# Side-chain changes in a nanobody against a Planctomycetia lipoprotein

The target is a lipoprotein from Planctomycetia, possibly a single domain of it.

Target sequence: MKVRRIVRSSWAVALVAAAWGAAGCGDAAPSPTDPAASRVHLAAALDAWKAGGAQADLSAKSPPVQVLDRDWQKGTKVTDYRIEGEGQPLGAGVQWPVELTLVNEKGKSAKKRVVYVVNDGDVVSIARQDVDF

Starting nanobody, numbered sequentially along the chain: QVQLVESGGGLVRTGGSLRLSCAASGSTEFILGVKWYRQAPGLQREWIATIKFSGETEYASSVEGRFTGSRENEETVYLYLNNLEPEDTAVYYCEVLLLAGFRRYWGQGTQVTVSS

This is the structural model for those sequences.
Amino acid sequence: MKVRRIVRSSWAVALVAAAWGAAGCGDAAPSPTDPAASRVHLAAALDAWKAGGAQADLSAKSPPVQVLDRDWQKGTKVTDYRIEGEGQPLGAGVQWPVELTLVNEKGKSAKKRVVYVVNDGDVVSIARQDVDF
Amino acid sequence: QVQLVESGGGLVRTGGSLRLSCAASGSTEFILGVKWYRQAPGLQREWIATIKFSGETEYASSVEGRFTGSRENEETVYLYLNNLEPEDTAVYYCEVLLLAGFRRYWGQGTQVTVSS
């Protein structure tokens, strides 16, 4: 039997300038996400969670939205949220600090600071930085 | 097209160290997390480490305390292999989860050989 131990490590990640697609014509990797659009997508997803929706319901939107959030996936309820700052572009995504107000299974409310990363492509992808996969 | 490249494998003596890297090609990619696996000759592929975008890490008991994962940036993750033993001889693979579309990819593998 293998024993798993979660070790949180500190890492300092210097800002990496977002790269853009190669010059010229043709197929390129996904373009950097616009911060304003990413905020709208993130807010809409969090509103759906606050309204009691399931993550799976978002795949029916146009464009489809996928979310990875372990609290939402486990059925934790969010009663409020605050998206902070201007959004930080990083690679193909935009980082958004968010303060969530969560209600645990015992009915106790707690605030939790998390970071979401959003990519606005053919499918909108929203992940928490601590995603399980 | 995403291409994953593991590198840093090689031949080392018992007690030696190596640094493996897992990198996504294309500067617009974003790695949400990496899982490292290894497969020794005649054995099944074994999970050994997980490195998340958050910086959170998790290790199999067989490598805990000797192997350390770290995220270099949104496109590159390292696995440091220290105090290597002959039993660590294997092909090491990374599996990545990318942000865009939540796509998953495997690398081709890098050979680590630890001599006595």
């Amino acid at each position: 039997m293998k024993v798993r131990r979660i070790v949180r490590s500190s890492w300092a990640v210097a800002l990496v300038a977002a790269a853009w697609g190669a010059a010229g014509c043709g197929d390129a990797a996904p373009s950097p996400t616009d911060p304003a659009a990413s905020r709208v997508h993130l807010a809409a997803a969090l509103d759906a969670w606050k309204a009691g929706g399931a993550q799976a319901d978002l795949s029916a939107k146009s464009p489809p939205v996928q979310v990875l959030d372990r609290d939402w996936q486990k059925g934790t309820k969010v009663t409020d949220y605050r998206i902070e700052g201007e959004g930080q572009p990083l690679g193909a995504g935009v980082q958004w600090p968010v303060e969530l107000t969560l209600v645990n299974e015992k009915g106790k409310s707690a605030k939790k600071r998390v970071v979401y990363v959003v990519n606005d492509g053919d499918v909108v992808s929203i992940a928490r930085q601590d995603v399980d996969f | 097209q995403v291409q994953l490249v593991e590198s840093g494998g090689g031949l080392v003596r018992t007690g030696g160290s190596l640094r493996l890297s897992c990198a996504a090609s294309g500067s617009t990619e974003f790695i949400l997390g990496v899982k490292w696996y290894r497969q020794a000759p005649g054995l099944q592929r074994e999970w050994i480490a997980t490195i998340k975008f958050s910086g959170e890490t998790e290790y199999a008991s067989s490598v805990e305390g000797r192997f350390t994962g770290s995220r270099e940036n949104e496109e590159t993750v390292y696995l440091y292999l220290n105090n290597l033993e002959p039993e660590d001889t294997a092909v090491y693979y990374c599996e990545v989860l990318l942000l865009a579309g939540f796509r998953r990819y495997w690398g081709q593998g890098t050979q680590v050989t630890v001599s006595s």

None of these binders has been made or assayed, so all structures and effects on binding are predictions.

## 1. T28G and R104K

The changes T28G in CDR1 and R104K in CDR3 are predicted to stabilize the complex. Thr28 only grazes the target, whereas Gly28 forms a backbone-to-backbone hydrogen bond with target Ala92, perhaps because glycine lets the loop approach more closely. Lys104 touches target Phe133 more lightly than arginine does. The two effects cannot be separated, and both changes enter the working design.

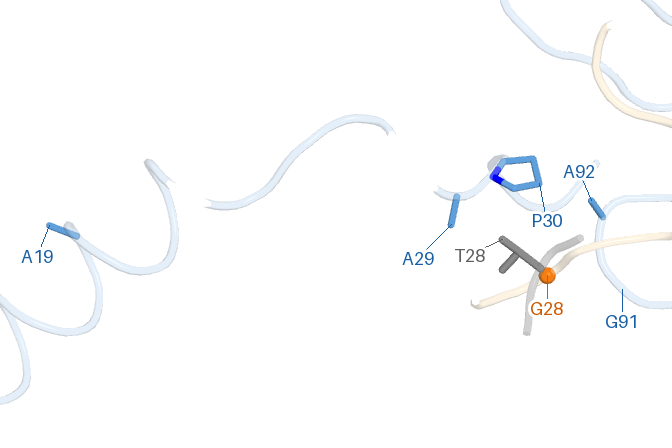
T28G near target Pro30, Gly91 and Ala92, with the old side chain in gray, the new one in orange and target residues in blue. Here and below, any dashes link polar atoms that lie close in one sampled model; only those that persist from model to model count as bonds in the text.

## 2. K35L and F53V

Combining K35L in CDR1 with F53V in CDR2 ranks far worse. Leu35 still lies against target Phe133 but loses the hydrogen bond that lysine makes to its backbone. Val53 retains contact with target Gln129, although the nanobody shifts. The missing bond and the smaller side chain at 53 may both contribute, and neither change is kept.

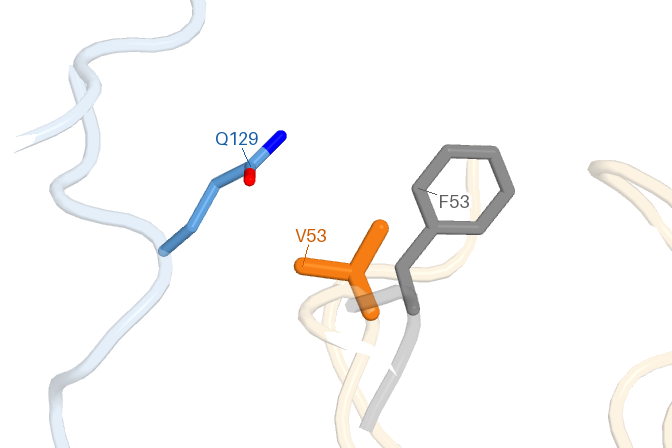
F53V beside target Gln129, with the old binder laid onto the new pose.

## 3. V34I and L97K

The variant with V34I in CDR1 and L97K in CDR3 is computed to be strongly unfavorable. Either residue at 34 only brushes target Phe133. Lys97 meets Phe133 as leucine does, but brings a charge to a nonpolar contact, which may explain why the pose moves. The working design stands.

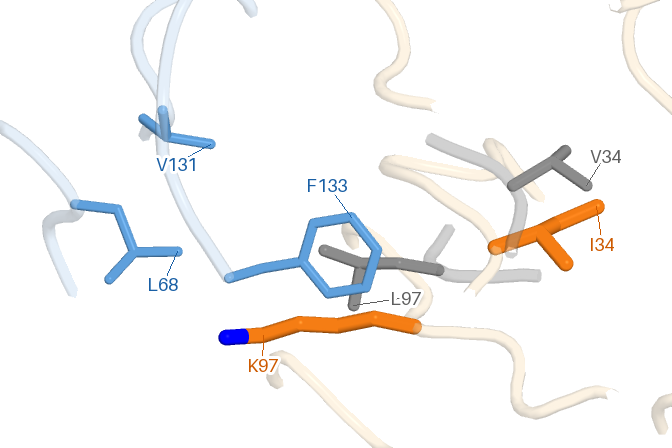
L97K and V34I with target Leu68, Val131 and Phe133.

## 4. K35R and F53L

With K35R and F53L, the nanobody comes out behind in the prediction and both changes are dropped. Arg35 preserves the packing on target Phe133 and the bond to its backbone, while Leu53 still meets target Gln129. The contacts therefore do not explain the loss.

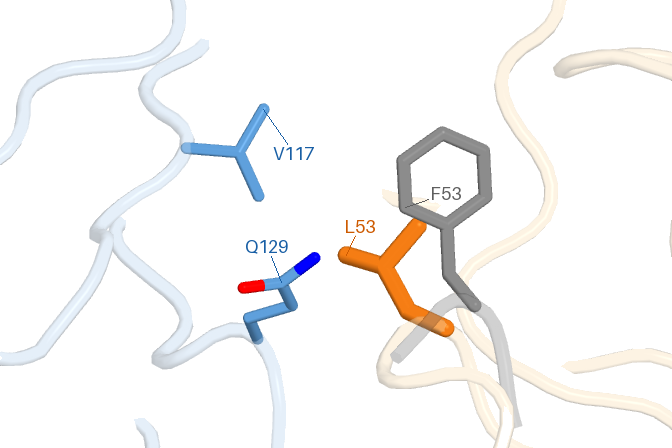
F53L near target Val117 and Gln129, with the old binder laid onto the new pose.

## 5. V34S and F53M

V34S together with F53M ranks worse and is not retained. Ser34 remains marginal to the interface, and Met53 reaches target Val117 as well as Gln129. Around target Phe133, binder Glu95 and Lys104 gain contact while Thr50 loses it. The added packing may not compensate for losing an aromatic ring at 53 or a nonpolar residue at 34.

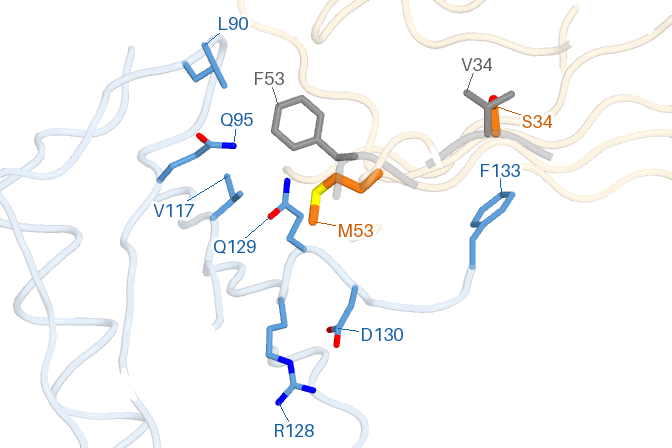
F53M and V34S with target residues including Val117, Gln129 and Phe133.

## 6. E29S, E56K and A100L

One change in each CDR, E29S, E56K and A100L, is predicted to destabilize the complex substantially. Ser29 gives up glutamate's contact with target Pro30, Lys56 has no consistent partner, and Leu100 only skims target Asn119, Val123 and Ser125.

The nanobody moves, breaking the bond from its Gly28 to target Ala92 and the contacts of its Thr50 and Glu74 with target Phe133 and Gly91. Peripheral changes thus seem able to disturb distant contacts, and the set is discarded.

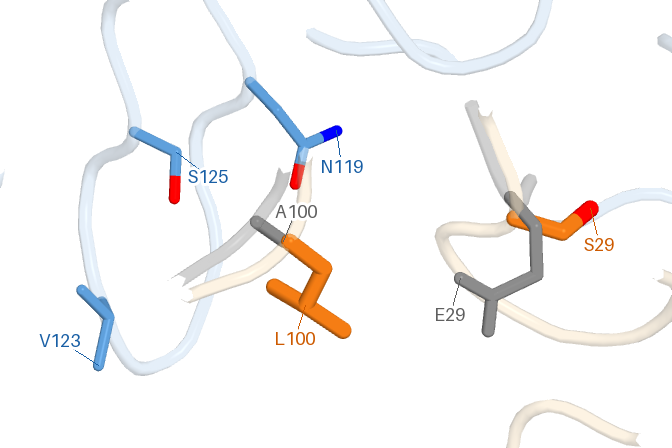
A100L and E29S, with target Asn119, Val123 and Ser125 drawn and the old binder laid onto the new pose.

## 7. F53Y, S54G and L98I

F53Y and S54G in CDR2, joined by L98I in CDR3, are computed to be unfavorable. Tyr53 adds a hydrogen bond to target Gln95 and packing on Val117. Gly54 keeps the backbone bond to target Gln129 but loses serine's packing on Gln129 and Asp130. Neither residue at 98 engages the target steadily, so any effect there is probably indirect. The working design is unchanged.

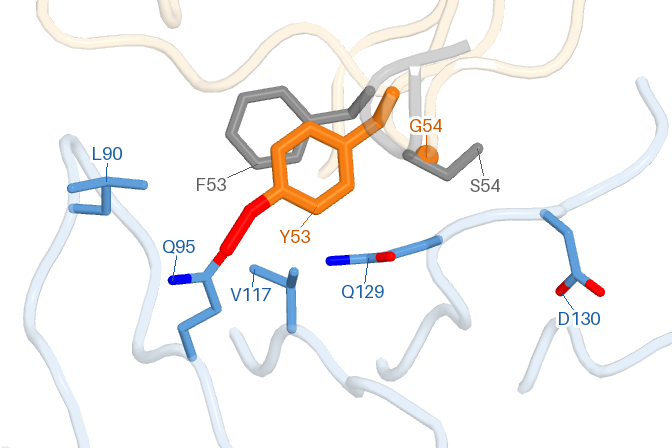
F53Y and S54G near target Gln95, Val117, Gln129 and Asp130.

## 8. S27I, F30M and L32S

The CDR1 changes S27I, F30M and L32S come out far behind in the prediction. Phe30 normally rests on target Leu90 and Val117, and Leu32 on Ala127. In the shifted pose, Met30 instead meets target Gln95 and Gln129, Ser32 meets Phe133, and Ile27 has no steady partner.

CDR3 gains contacts, but the backbone bonds of binder Gly28 and Ser54 break. The loss of two hydrophobic anchors is a plausible cause, and the variant is set aside.

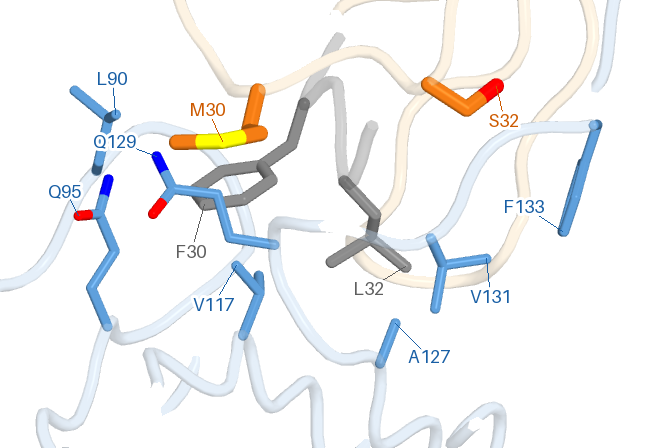
F30M and L32S with target residues including Leu90, Val117 and Ala127.

## 9. S54T and F102M

S54T paired with F102M in CDR3 ranks far worse and is rejected. In the working design, Ser54 bonds to the backbone of target Gln129, and Phe102 spans two stretches of target strand, Gln66 to Leu68 and Ser125 to Ala127. The variant cannot be placed reliably, so its contacts are unknown. Flexible methionine may fill this site poorly, though branching at 54 could also matter.

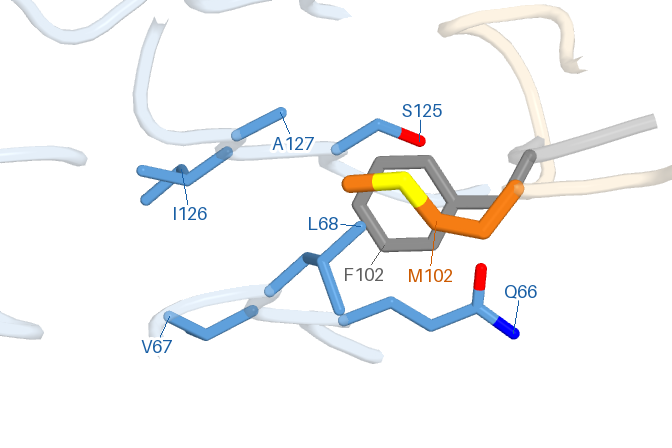
F102M with target Gln66 to Leu68 and Ser125 to Ala127.

## 10. F30L and L99F

F30L in CDR1 and L99F in CDR3 are predicted to destabilize the complex greatly. Leu30 keeps target Leu90 but loses Val117. Phe99 touches more of the target than leucine does, adding Val118, Ile126 and Ala127, yet forfeits the backbone hydrogen bond to Ser125. The pose shifts, and binder Phe102 leaves target Ile126. The larger ring may displace its neighbors, and neither change is carried forward.

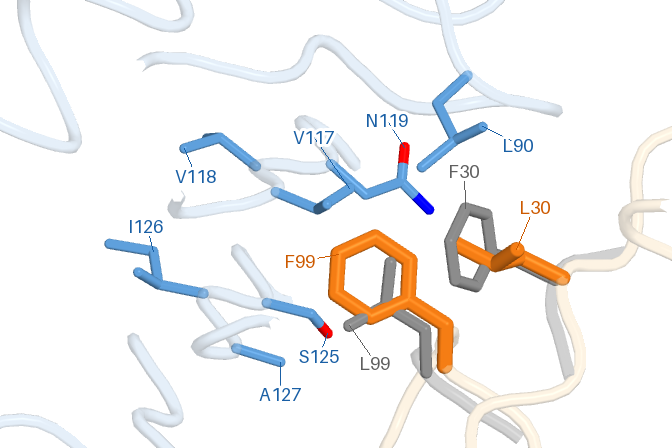
L99F and F30L near target Leu90, Val117 and Ser125 to Ala127, with the old binder laid onto the new pose.

## 11. E29V, F53T and F102W

A variant carrying E29V, F53T and F102W is computed to be highly unfavorable and is dropped. It replaces the residues that meet target Pro30, Gln129 and the strands around Leu68 and Ile126, and no dependable pose emerges. Tryptophan may be too bulky at 102, but the other changes prevent a firm attribution.

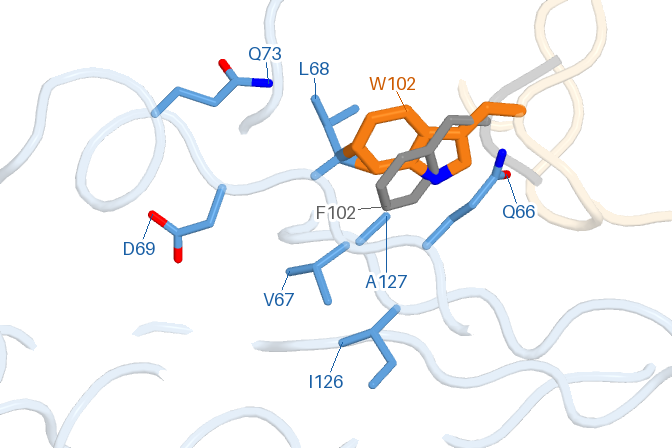
F102W with target residues including Gln66, Leu68, Ile126 and Ala127.

## 12. F53Y, S54G and E56K

The CDR2 changes F53Y, S54G and E56K come out ahead in the prediction and join the working design. Tyr53 keeps the ring's contact with target Gln129, adds Val117, and forms hydrogen bonds to Gln95 and, backbone to backbone, Asp130. Gly54 loses serine's backbone bond to Gln129, while binder Lys52 gains a salt bridge to target Asp130.

Lys56, like glutamate, only grazes Asp130, but reversing the charge may suit this acidic loop. Variant 7 shares the first two changes, so the different outcome points to adding E56K, omitting L98I, or both.

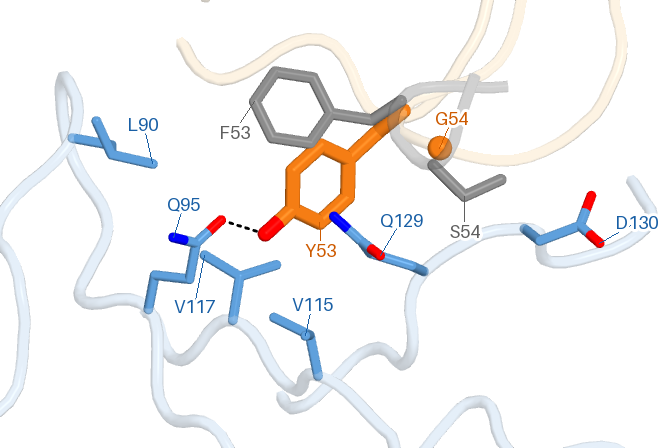
F53Y and S54G with target residues including Gln95, Val117, Gln129 and Asp130.

## 13. T57I and L97F

T57I in CDR2 with L97F in CDR3 ranks better, and both are kept. Leu97 meets only target Phe133, whereas Phe97 also reaches Leu68, linking two hydrophobic side chains. Binder Lys52 gains contact with Phe133 too, although it approaches the like-charged target Arg70. Position 57 has no steady contact before or after, making Phe97 the likelier, though unproven, source of the gain.

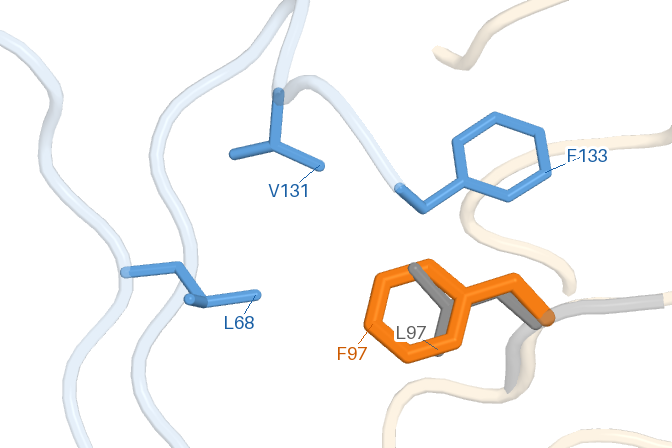
L97F with target Leu68, Val131 and Phe133.

## 14. G54R, E95F and F102A

G54R in CDR2, with E95F and F102A in CDR3, is predicted to destabilize the complex severely. Gly54 and Glu95 contact the target only lightly, but alanine at 102 removes the ring spanning the target's Leu68 and Ile126 strands. That loss, or crowding by the two larger residues, could explain why the pose becomes uncertain. The working design remains in place.

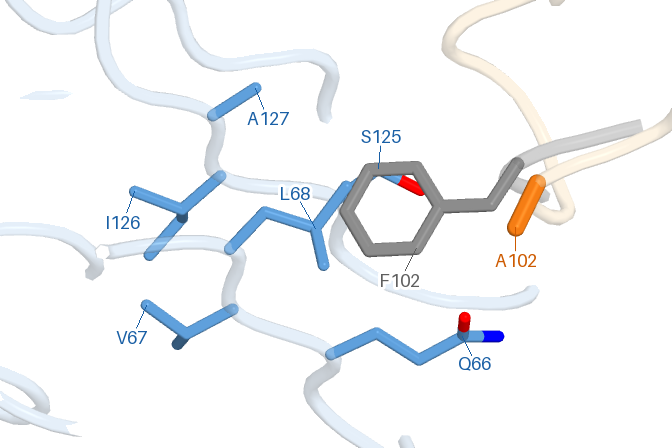
F102A near target Gln66 to Leu68 and Ser125 to Ala127, with the variant laid onto the earlier design's pose.

## 15. Y53L, G55S and F102Y

Y53L, G55S and F102Y together rank far worse, yield no trustworthy pose and are not adopted. Leucine cannot reproduce tyrosine's side-chain bond to target Gln95, and Ser55 replaces a glycine at the edge of target Asp130. Tyr102 adds a hydroxyl that the largely nonpolar site may not accommodate, although its individual effect is unresolved.

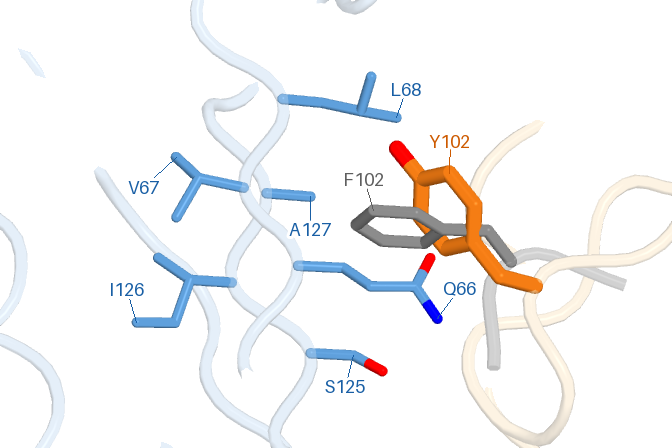
F102Y near target Gln66 to Leu68 and Ser125 to Ala127, with the variant laid onto the earlier design's pose.

## 16. V34M and F97Y

V34M with F97Y comes out far behind in the prediction and is discarded. Met34 remains peripheral, while Tyr97 keeps target Phe133 but loses Leu68. As the nanobody shifts, its Phe102 and Lys104 leave target Ile126 and Phe133, and its Glu58 nears the like-charged target Asp132. As with Lys97, polarity may be unwelcome here, though both variants also alter position 34.

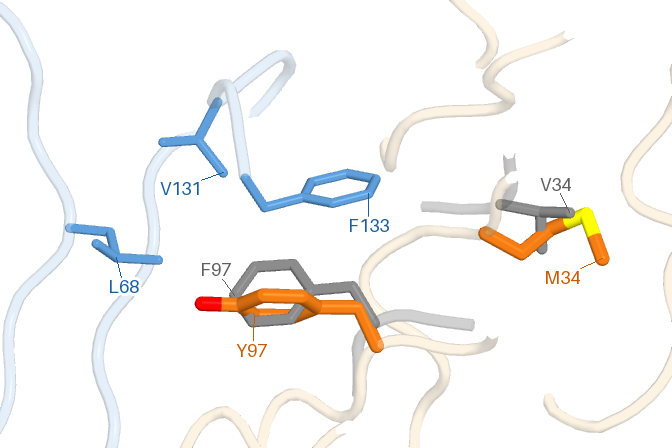
F97Y and V34M with target Leu68, Val131 and Phe133.

## What the target favors

Variant 13 is the best design, carrying T28G, F53Y, S54G, E56K, T57I, L97F and R104K. It ranks far better than the starting nanobody, and its interface is predicted with confidence.

Final sequence: QVQLVESGGGLVRTGGSLRLSCAASGSGEFILGVKWYRQAPGLQREWIATIKYGGKIEYASSVEGRFTGSRENEETVYLYLNNLEPEDTAVYYCEVFLLAGFRKYWGQGTQVTVSS

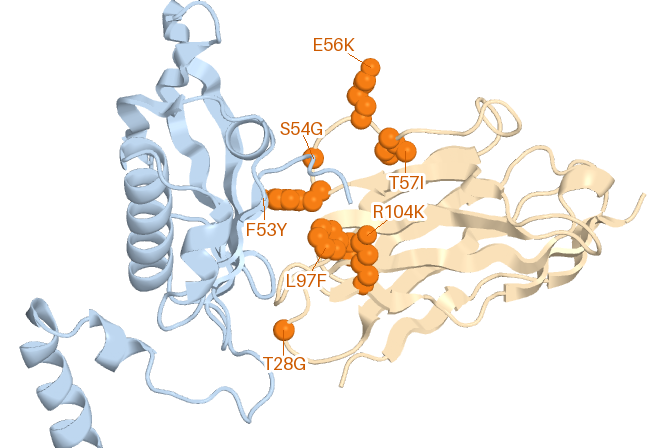
The final complex, with the target in pale blue, the binder in pale orange and side chains that differ from the start as orange spheres.

The predictions favor well-fitted hydrophobic side chains on the target's strands. Binder Phe30 covers Leu90 and Val117, Leu32 meets Ala127, and Phe97 bridges Leu68 and Phe133. Leu99 lies on Val117 and Asn119, and both it and Gly101 bond through their backbones to target Ser125. Phe102 appears especially important, since every variant replacing it loses a reliable pose, although each carries other changes.

At the polar contacts, the predictions favor Lys35 bonding to the backbone of target Phe133 and Tyr53 bonding to target Gln95. Binder Lys52 pairs with Asp130 and Asp132, and a small residue at 54 with a positive one at 56 appears to suit that acidic loop.

On the evidence of these combined changes, the predictions disfavor polar groups at 97, nonaromatic residues at 53, smaller residues at 30 and 32, extra bulk at 99, and replacement of Val34, Lys35 or Phe102. New contacts seem to help most when they leave the existing pose intact.